The target is the DUF4829 domain-containing protein from Paenibacillus aquistagni.

Target sequence: MKTVFAACSLALLLMTSCTPSQEEDEQSAAAVRSPYAQSSSGALDAIKQPIPHQEGIEERDWSYLREALNLSFKMFAAMNEKDGAYIQAISSSNVEVNTSKHTISFPYGDRTVETPFLQNVSLQTLEFRALTYADDHAVELAFANRQDETMVEIHAQFIREFGVWKLDGVITN

Starting binder sequence: MKVKDFYIVPEEEVVDEEQYEKVLEKFEKLLEEIKPKNARVFSGRLYKPEDEDGDPYYVFAIVVNDKELAKKVEEKLKKQ

Co-folded model of the target and the binder:
Amino acid sequence: MKTVFAACSLALLLMTSCTPSQEEDEQSAAAVRSPYAQSSSGALDAIKQPIPHQEGIEERDWSYLREALNLSFKMFAAMNEKDGAYIQAISSSNVEVNTSKHTISFPYGDRTVETPFLQNVSLQTLEFRALTYADDHAVELAFANRQDETMVEIHAQFIREFGVWKLDGVITN
Amino acid sequence: MKVKDFYIVPEEEVVDEEQYEKVLEKFEKLLEEIKPKNARVFSGRLYKPEDEDGDPYYVFAIVVNDKELAKKVEEKLKKQ
Repeated sequence: MKTVFAACSLALLLMTSCTPSQEEDEQSAAAVRSPYAQSSSGALDAIKQPIPHQEGIEERDWSYLREALNLSFKMFAAMNEKDGAYIQAISSSNVEVNTSKHTISFPYGDRTVETPFLQNVSLQTLEFRALTYADDHAVELAFANRQDETMVEIHAQFIREFGVWKLDGVITN
Repeated sequence: MKVKDFYIVPEEEVVDEEQYEKVLEKFEKLLEEIKPKNARVFSGRLYKPEDEDGDPYYVFAIVVNDKELAKKVEEKLKKQ
């Protein structure tokens, strides 16, 4: 705790890590200065070890990634515009959009989750983290959204209804 | 209310940190040459259900908000 605030001059905007030595390492990583890279390439440190696979990425996997990312970005843009009608139109039958309150409601387990429209989410603040699917019917994307000194995890869920991918829920923490 | 389409140019799986750094540098350099507005290189994990231990594939996605730019990116990637 003391190093958090005393070294906060360095950890101040280090966000999570906290050490001056890591900042020095960051200084040596000049290639990350591109405005096109994710804000935090180091968030993928888990890639440092080779991971052998029995089979490669298939064309359907690319399709899931493309469709889910596209829907995610449309959702974020519509949330910024407070366009609840658009969000409802790209959503599954499980989702209820409240256009007056700017919220998305959907079942989650034995509860109903209500998520307010996210604001100021853009390509510049987002970090893609993961795509997960269990079958050809449901896909989840995980993002981190970093604004100022705050990082929020976003989990967007999609299902396929009549051959069309639809937003099925969004959870933040 | 206007919501733009985003065009995703998915790109290869990487298998280790060295390959990751090379692919990232390649994509950043490509975008710096084109200088598109509102474009990013995303990278992340893809989990398939058939993998027993849930080991991820590591993938990239180049995102642009213009269909013509997406075609330019695709064409430049094919020439490499």

Every structure and every effect reported here is computed rather than measured.

The first trial substitutes R40M and Y57S. In the modelled complex, this variant binds far less favorably than the parent sequence, here the starting binder. Arg40, in the binder's second strand, hydrogen-bonds to the target backbone at Tyr36, Ala37, Leu123 and Gln124, whereas methionine cannot donate such bonds and only rests against Leu123. In the third strand, Tyr57 lies against the target's His53 to Ile57 loop, where serine makes no lasting contact. The binder shifts, and either loss could be responsible.

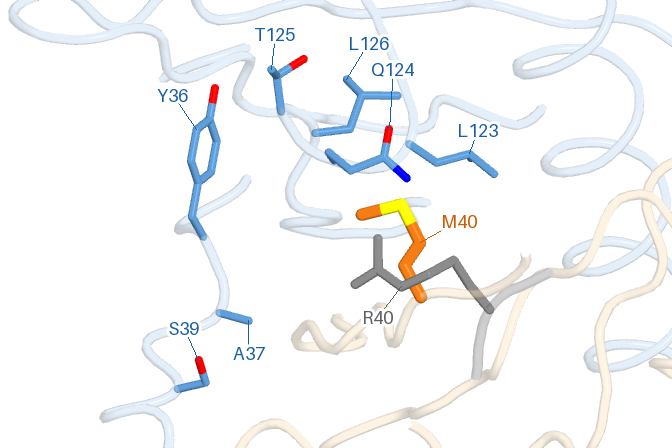
R40M near target Tyr36, Ala37, Leu123 and Gln124, with the old side chain gray, the new one orange and target residues blue. The close-ups each come from a single predicted structure, whose polar contacts are dashed; only those that persist from model to model count as bonds in the text.

The V3D and K48Y variant shows poorer predicted binding. Both positions lie in binder loops. Val3 nestles against target Lys74, Ala78 and Tyr86, a patch that aspartate hardly reaches. Lys48 forms salt bridges with target Glu58 and Asp61; tyrosine hydrogen-bonds to His53 and Asp61 but lacks the complementary charge. The pose moves, and the new bonds apparently do not cover the losses.

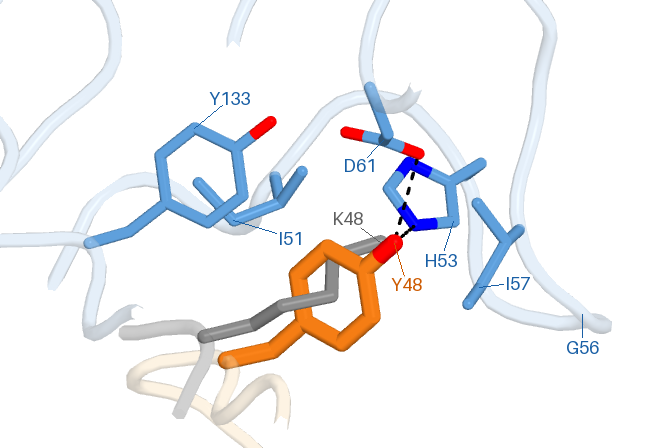
K48Y near target Ile51, His53, Asp61 and Tyr133, with the old binder laid onto the new pose.

Computed for P49L with D51Y: much weaker binding to the target. In this binder loop, leucine keeps the proline's contacts with target Tyr133 and Ala134, adds Thr132 and forms a backbone hydrogen bond to Tyr133. Tyr51 leans on target His53, which the aspartate only grazes. These local gains do not explain the result, but the binder shifts and its first helix loses contacts with target Ser34, Tyr36 and Leu44.

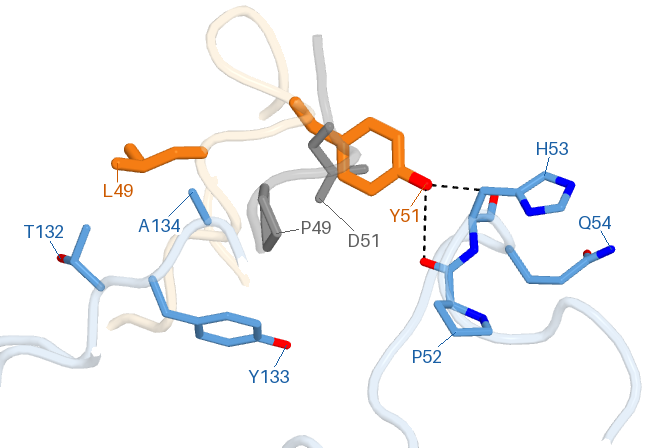
P49L and D51Y near target His53, Thr132, Tyr133 and Ala134.

Following L31F and K48D, the binder is predicted to bind much more weakly. Originally, Leu31 in its first helix touches target Tyr36, and Lys48 pairs with target Glu58 and Asp61. The variant cannot be placed reliably, so its contacts are unknown. An aspartate facing those acids would plausibly be repelled, though the bulkier Phe31 may also contribute.

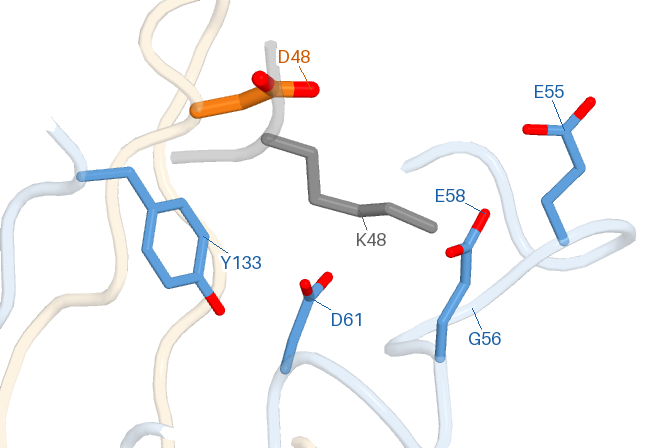
K48D with target Glu58, Asp61 and Tyr133.

In the modelled complex, the I8M and R40K variant binds less favorably than the parent sequence. At position 8, in the binder's first strand, methionine keeps target Arg66 and Leu69 but trades Phe73 for Leu65. Lys40 bonds to the target backbone at Leu123 and Leu126, yet loses arginine's links to Tyr36, Ala37 and Gln124, and the pose changes. Arginine's broad guanidinium group may bridge these target loops better than either lysine or methionine.

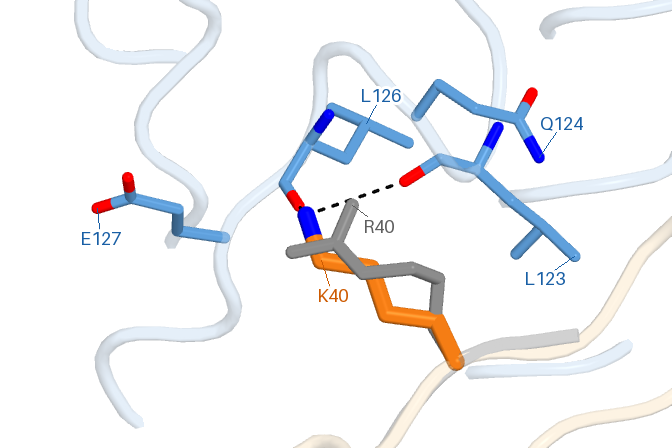
R40K near target Leu123, Gln124 and Leu126, with the old binder laid onto the new pose.

The D16E and R45E variant shows poorer predicted binding. Asp16, in a binder loop, touches target Pro50, while the longer glutamate finds no stable partner. In the second strand, Glu45 loses arginine's contact with target Ala130 but keeps the backbone hydrogen bonds to Arg129 and Leu131. The binder also shifts, pulling its Tyr20 off target Leu44 and Ile47.

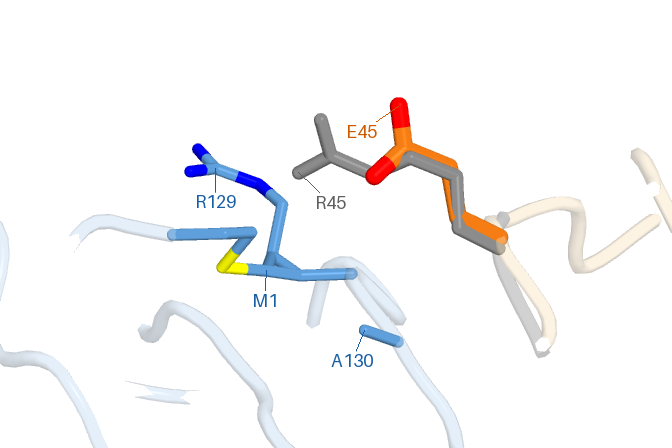
R45E near target Arg129 and Ala130, with the old binder laid onto the new pose.

Computed for V3I with R45E: tighter binding to the target. Binder Ile3 keeps valine's contacts with target Lys74, Ala78 and Tyr86 and also reaches Ala77, as suits a slightly larger hydrophobic side chain on a largely nonpolar patch. Glu45 again preserves the strand pairing, and it removes a positive charge near target Arg129. Since R45E also appears in the preceding, poorer variant, its partner substitution seems to matter, but neither change is tested alone. Both enter the parent sequence.

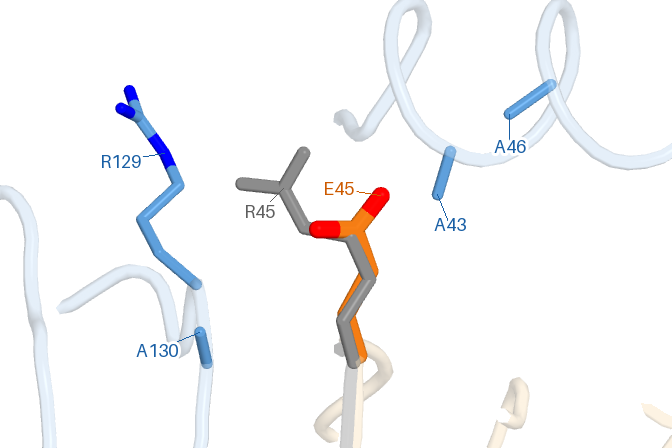
R45E near target Ala43, Ala46, Arg129 and Ala130.

Following E32K and P36A, the binder is predicted to bind more weakly. Glu32 in its first helix and Pro36 in the following loop both lie against target Tyr36, and neither replacement holds that contact. The pose shifts, and binder Arg40 loses its bond to target Gln124. Uncovering the tyrosine ring may loosen this end of the interface.

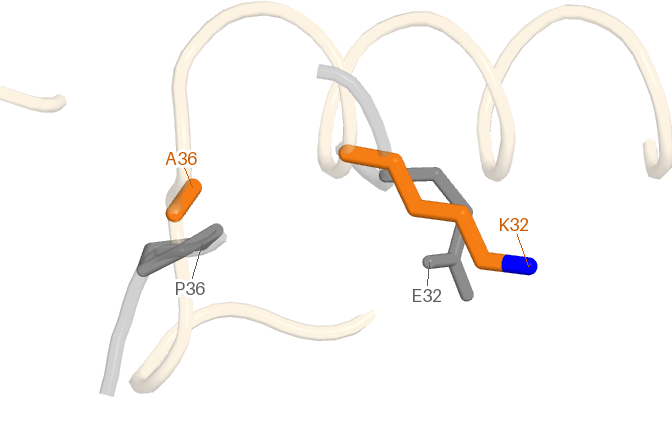
E32K and P36A, with the old binder laid onto the new pose and no target residue close enough to draw.

In the modelled complex, the E50Y and Y58A variant binds less favorably than the parent sequence. Binder loop residue Glu50 forms a salt bridge with target Arg60, though it sits near the like-charged Glu55; tyrosine instead hydrogen-bonds to Asp136. In the third strand, Tyr58 covers target Ala46 and Ile47, whereas alanine touches only Ala43. The lost hydrophobic cover, the lost salt bridge or both could account for the decline.

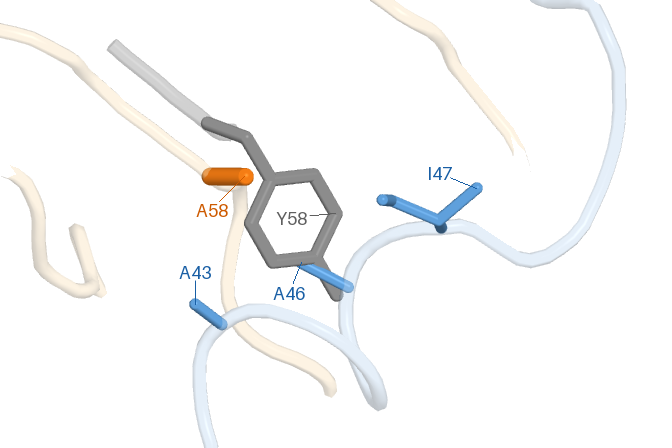
Y58A near target Ala43, Ala46 and Ile47.

The E13R and G44L variant shows much poorer predicted binding. In the binder's first strand, Arg13 gives up glutamate's contact with target Ile57 and gains a salt bridge to Glu58. In the second, Leu44 presses into target Leu65, Phe128 and Leu131, where glycine makes little contact. These changes look useful, but the pose shifts and binder Arg40 loses target Gln124. There may be too little room for leucine beside the paired strands.

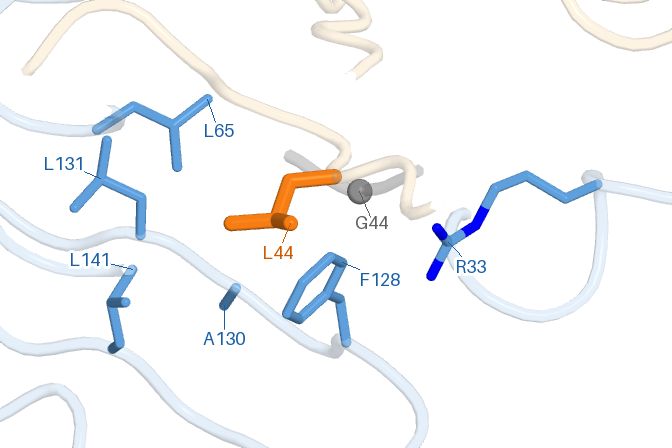
G44L near target Leu65, Phe128 and Leu131, with the old binder laid onto the new pose.

Computed for F6Y with A61F: tighter binding to the target. In the binder's opening loop, Tyr6 behaves much like phenylalanine, keeping the backbone bond to target Asn70 and the packing against Phe73, Lys74 and Leu123. In the third strand, Ala61 scarcely reaches target Leu69, while Phe61 meets Leu65, Leu69 and Phe128. Filling this hydrophobic space is a plausible source of the gain, although the substitutions are not separated. Both join the parent sequence.

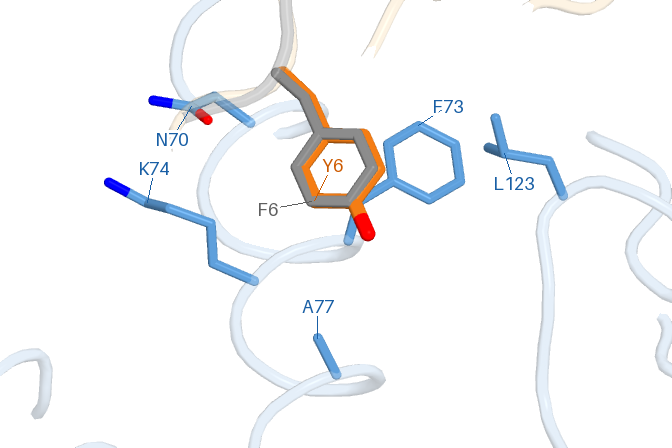
F6Y near target Asn70, Phe73, Lys74 and Leu123.

Following K4P and F42Y, the binder is predicted to bind about as strongly as before. Its loop position 4 only brushes target Lys74 with either residue. In the second strand, Tyr42 retains phenylalanine's contacts with target Gln38, Phe73, Leu123, Leu126 and Phe128, and adds a hydrogen bond to the Leu123 backbone. That bond may merely repay the cost of burying a hydroxyl group. The parent sequence stays as it is.

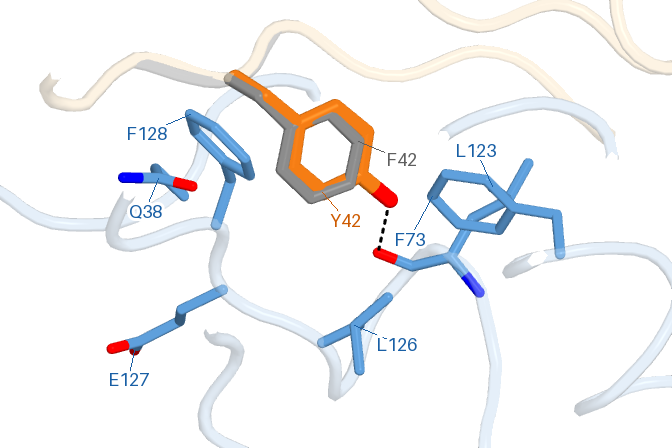
F42Y near target Gln38, Phe73, Leu123, Leu126 and Phe128.

In the modelled complex, the M1G and L46I variant binds about as favorably as the parent sequence, and is not kept. Glycine drops the contact between the binder's first residue and target Glu81. In the second strand, Ile46 loses target Asp61 but still packs against Ile57 and Leu131, which suggests that these hydrophobic contacts matter more.

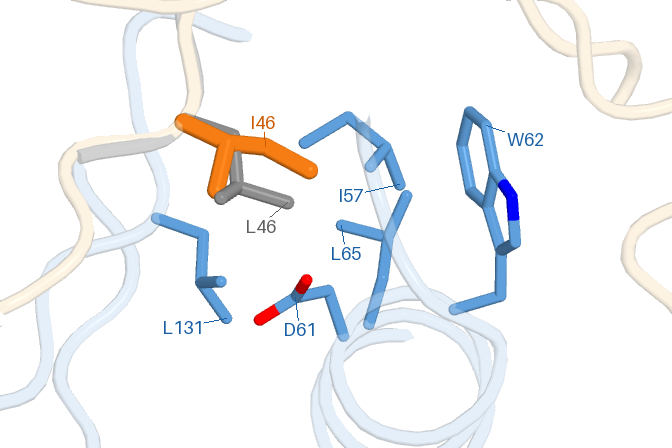
L46I near target Ile57, Asp61 and Leu131.

The E12Q and F42Y variant shows essentially unchanged predicted binding. Position 12, in the binder's first strand, only skims target Trp62 with or without its charge, so it probably contributes little. Binder Tyr42 again bonds to the backbone of target Leu123, with no evident benefit, and neither substitution is retained.

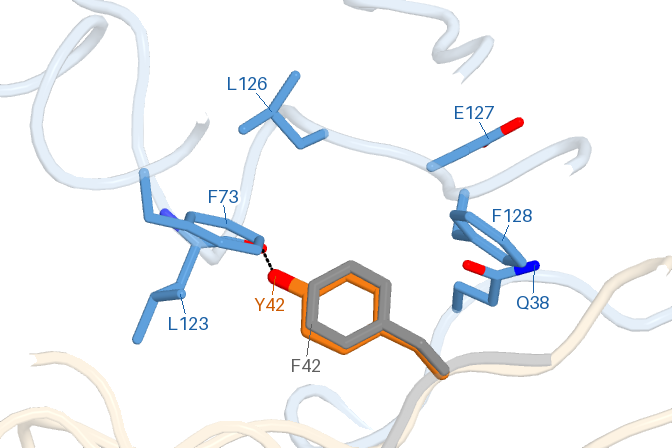
F42Y beside target Phe73, Leu123 and Phe128.

Computed for F42Y with D55R: practically unaltered binding to the target. Binder Tyr42 sits as before. In a binder loop, Arg55 keeps aspartate's contact with target Ile51, bonds to its backbone and reaches His53. Meanwhile, hydrogen bonds from binder Glu13 to target Ile57 and from binder Ser43 to target Gln38 disappear, perhaps offsetting the additions. The parent sequence is unchanged.

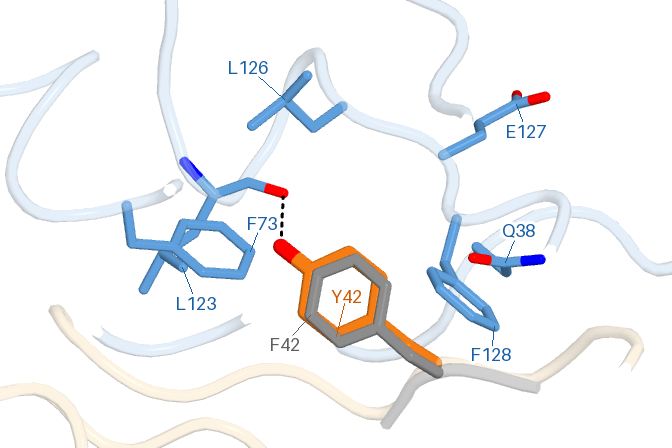
F42Y among target Gln38, Leu123 and Leu126.

Following F42Y and E68K, the predicted binding is about as strong as before, and the pair is not adopted. Position 68, in the binder's second helix, has no persistent target contact with either charge. Binder Tyr42 repeats its bond to target Leu123, and its similar results with different partners suggest that either aromatic residue serves here.

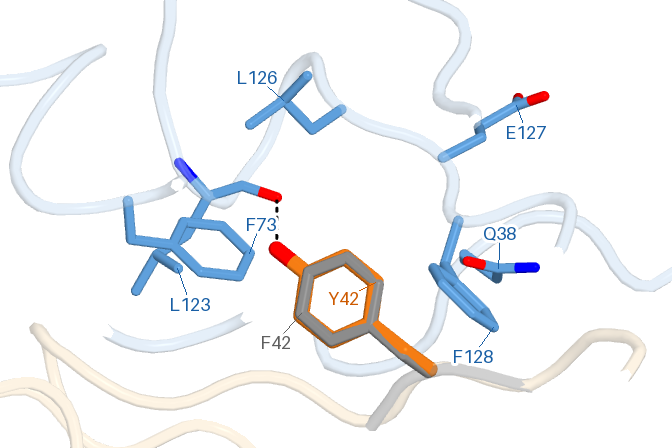
F42Y with target Phe73, Leu123, Leu126 and Phe128.

The best design overall carries V3I, F6Y, R45E and A61F. Its interface is modelled with confidence, and it is predicted to bind far better than the starting binder.

Final binder sequence: MKIKDYYIVPEEEVVDEEQYEKVLEKFEKLLEEIKPKNARVFSGELYKPEDEDGDPYYVFFIVVNDKELAKKVEEKLKKQ

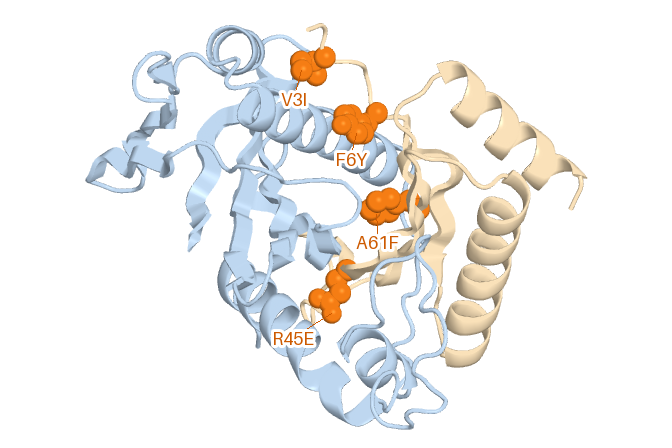
The whole final complex, with the target pale blue, the binder pale orange and side chains that differ from the start as orange spheres.

The predictions favor a binder whose second strand pairs with the target backbone, at Tyr36 and Gln38 through binder position 41 and at Arg129 and Leu131 through positions 45 and 47. Around this, they favor hydrophobic packing: isoleucine at binder position 3 against target Ala77 and Tyr86, aromatics at 6 and 42 against target Phe73 and Leu123, and phenylalanine at 61 against target Leu65, Leu69 and Phe128. The binder's Arg40 suits the backbone of the target's loops, its Lys48 complements target Glu58 and Asp61, and its Tyr57 and Tyr58 cover target His53 and Ile47 respectively.

Because the substitutions come in pairs, individual preferences remain inferences. The predictions argue against replacing binder Arg40 or Lys48, shrinking Tyr57 or Tyr58, putting an acid at position 3 or bulk at 44, and uncovering target Tyr36. Added contacts alone are a poor guide, as every variant that shifts the pose is predicted to bind more weakly.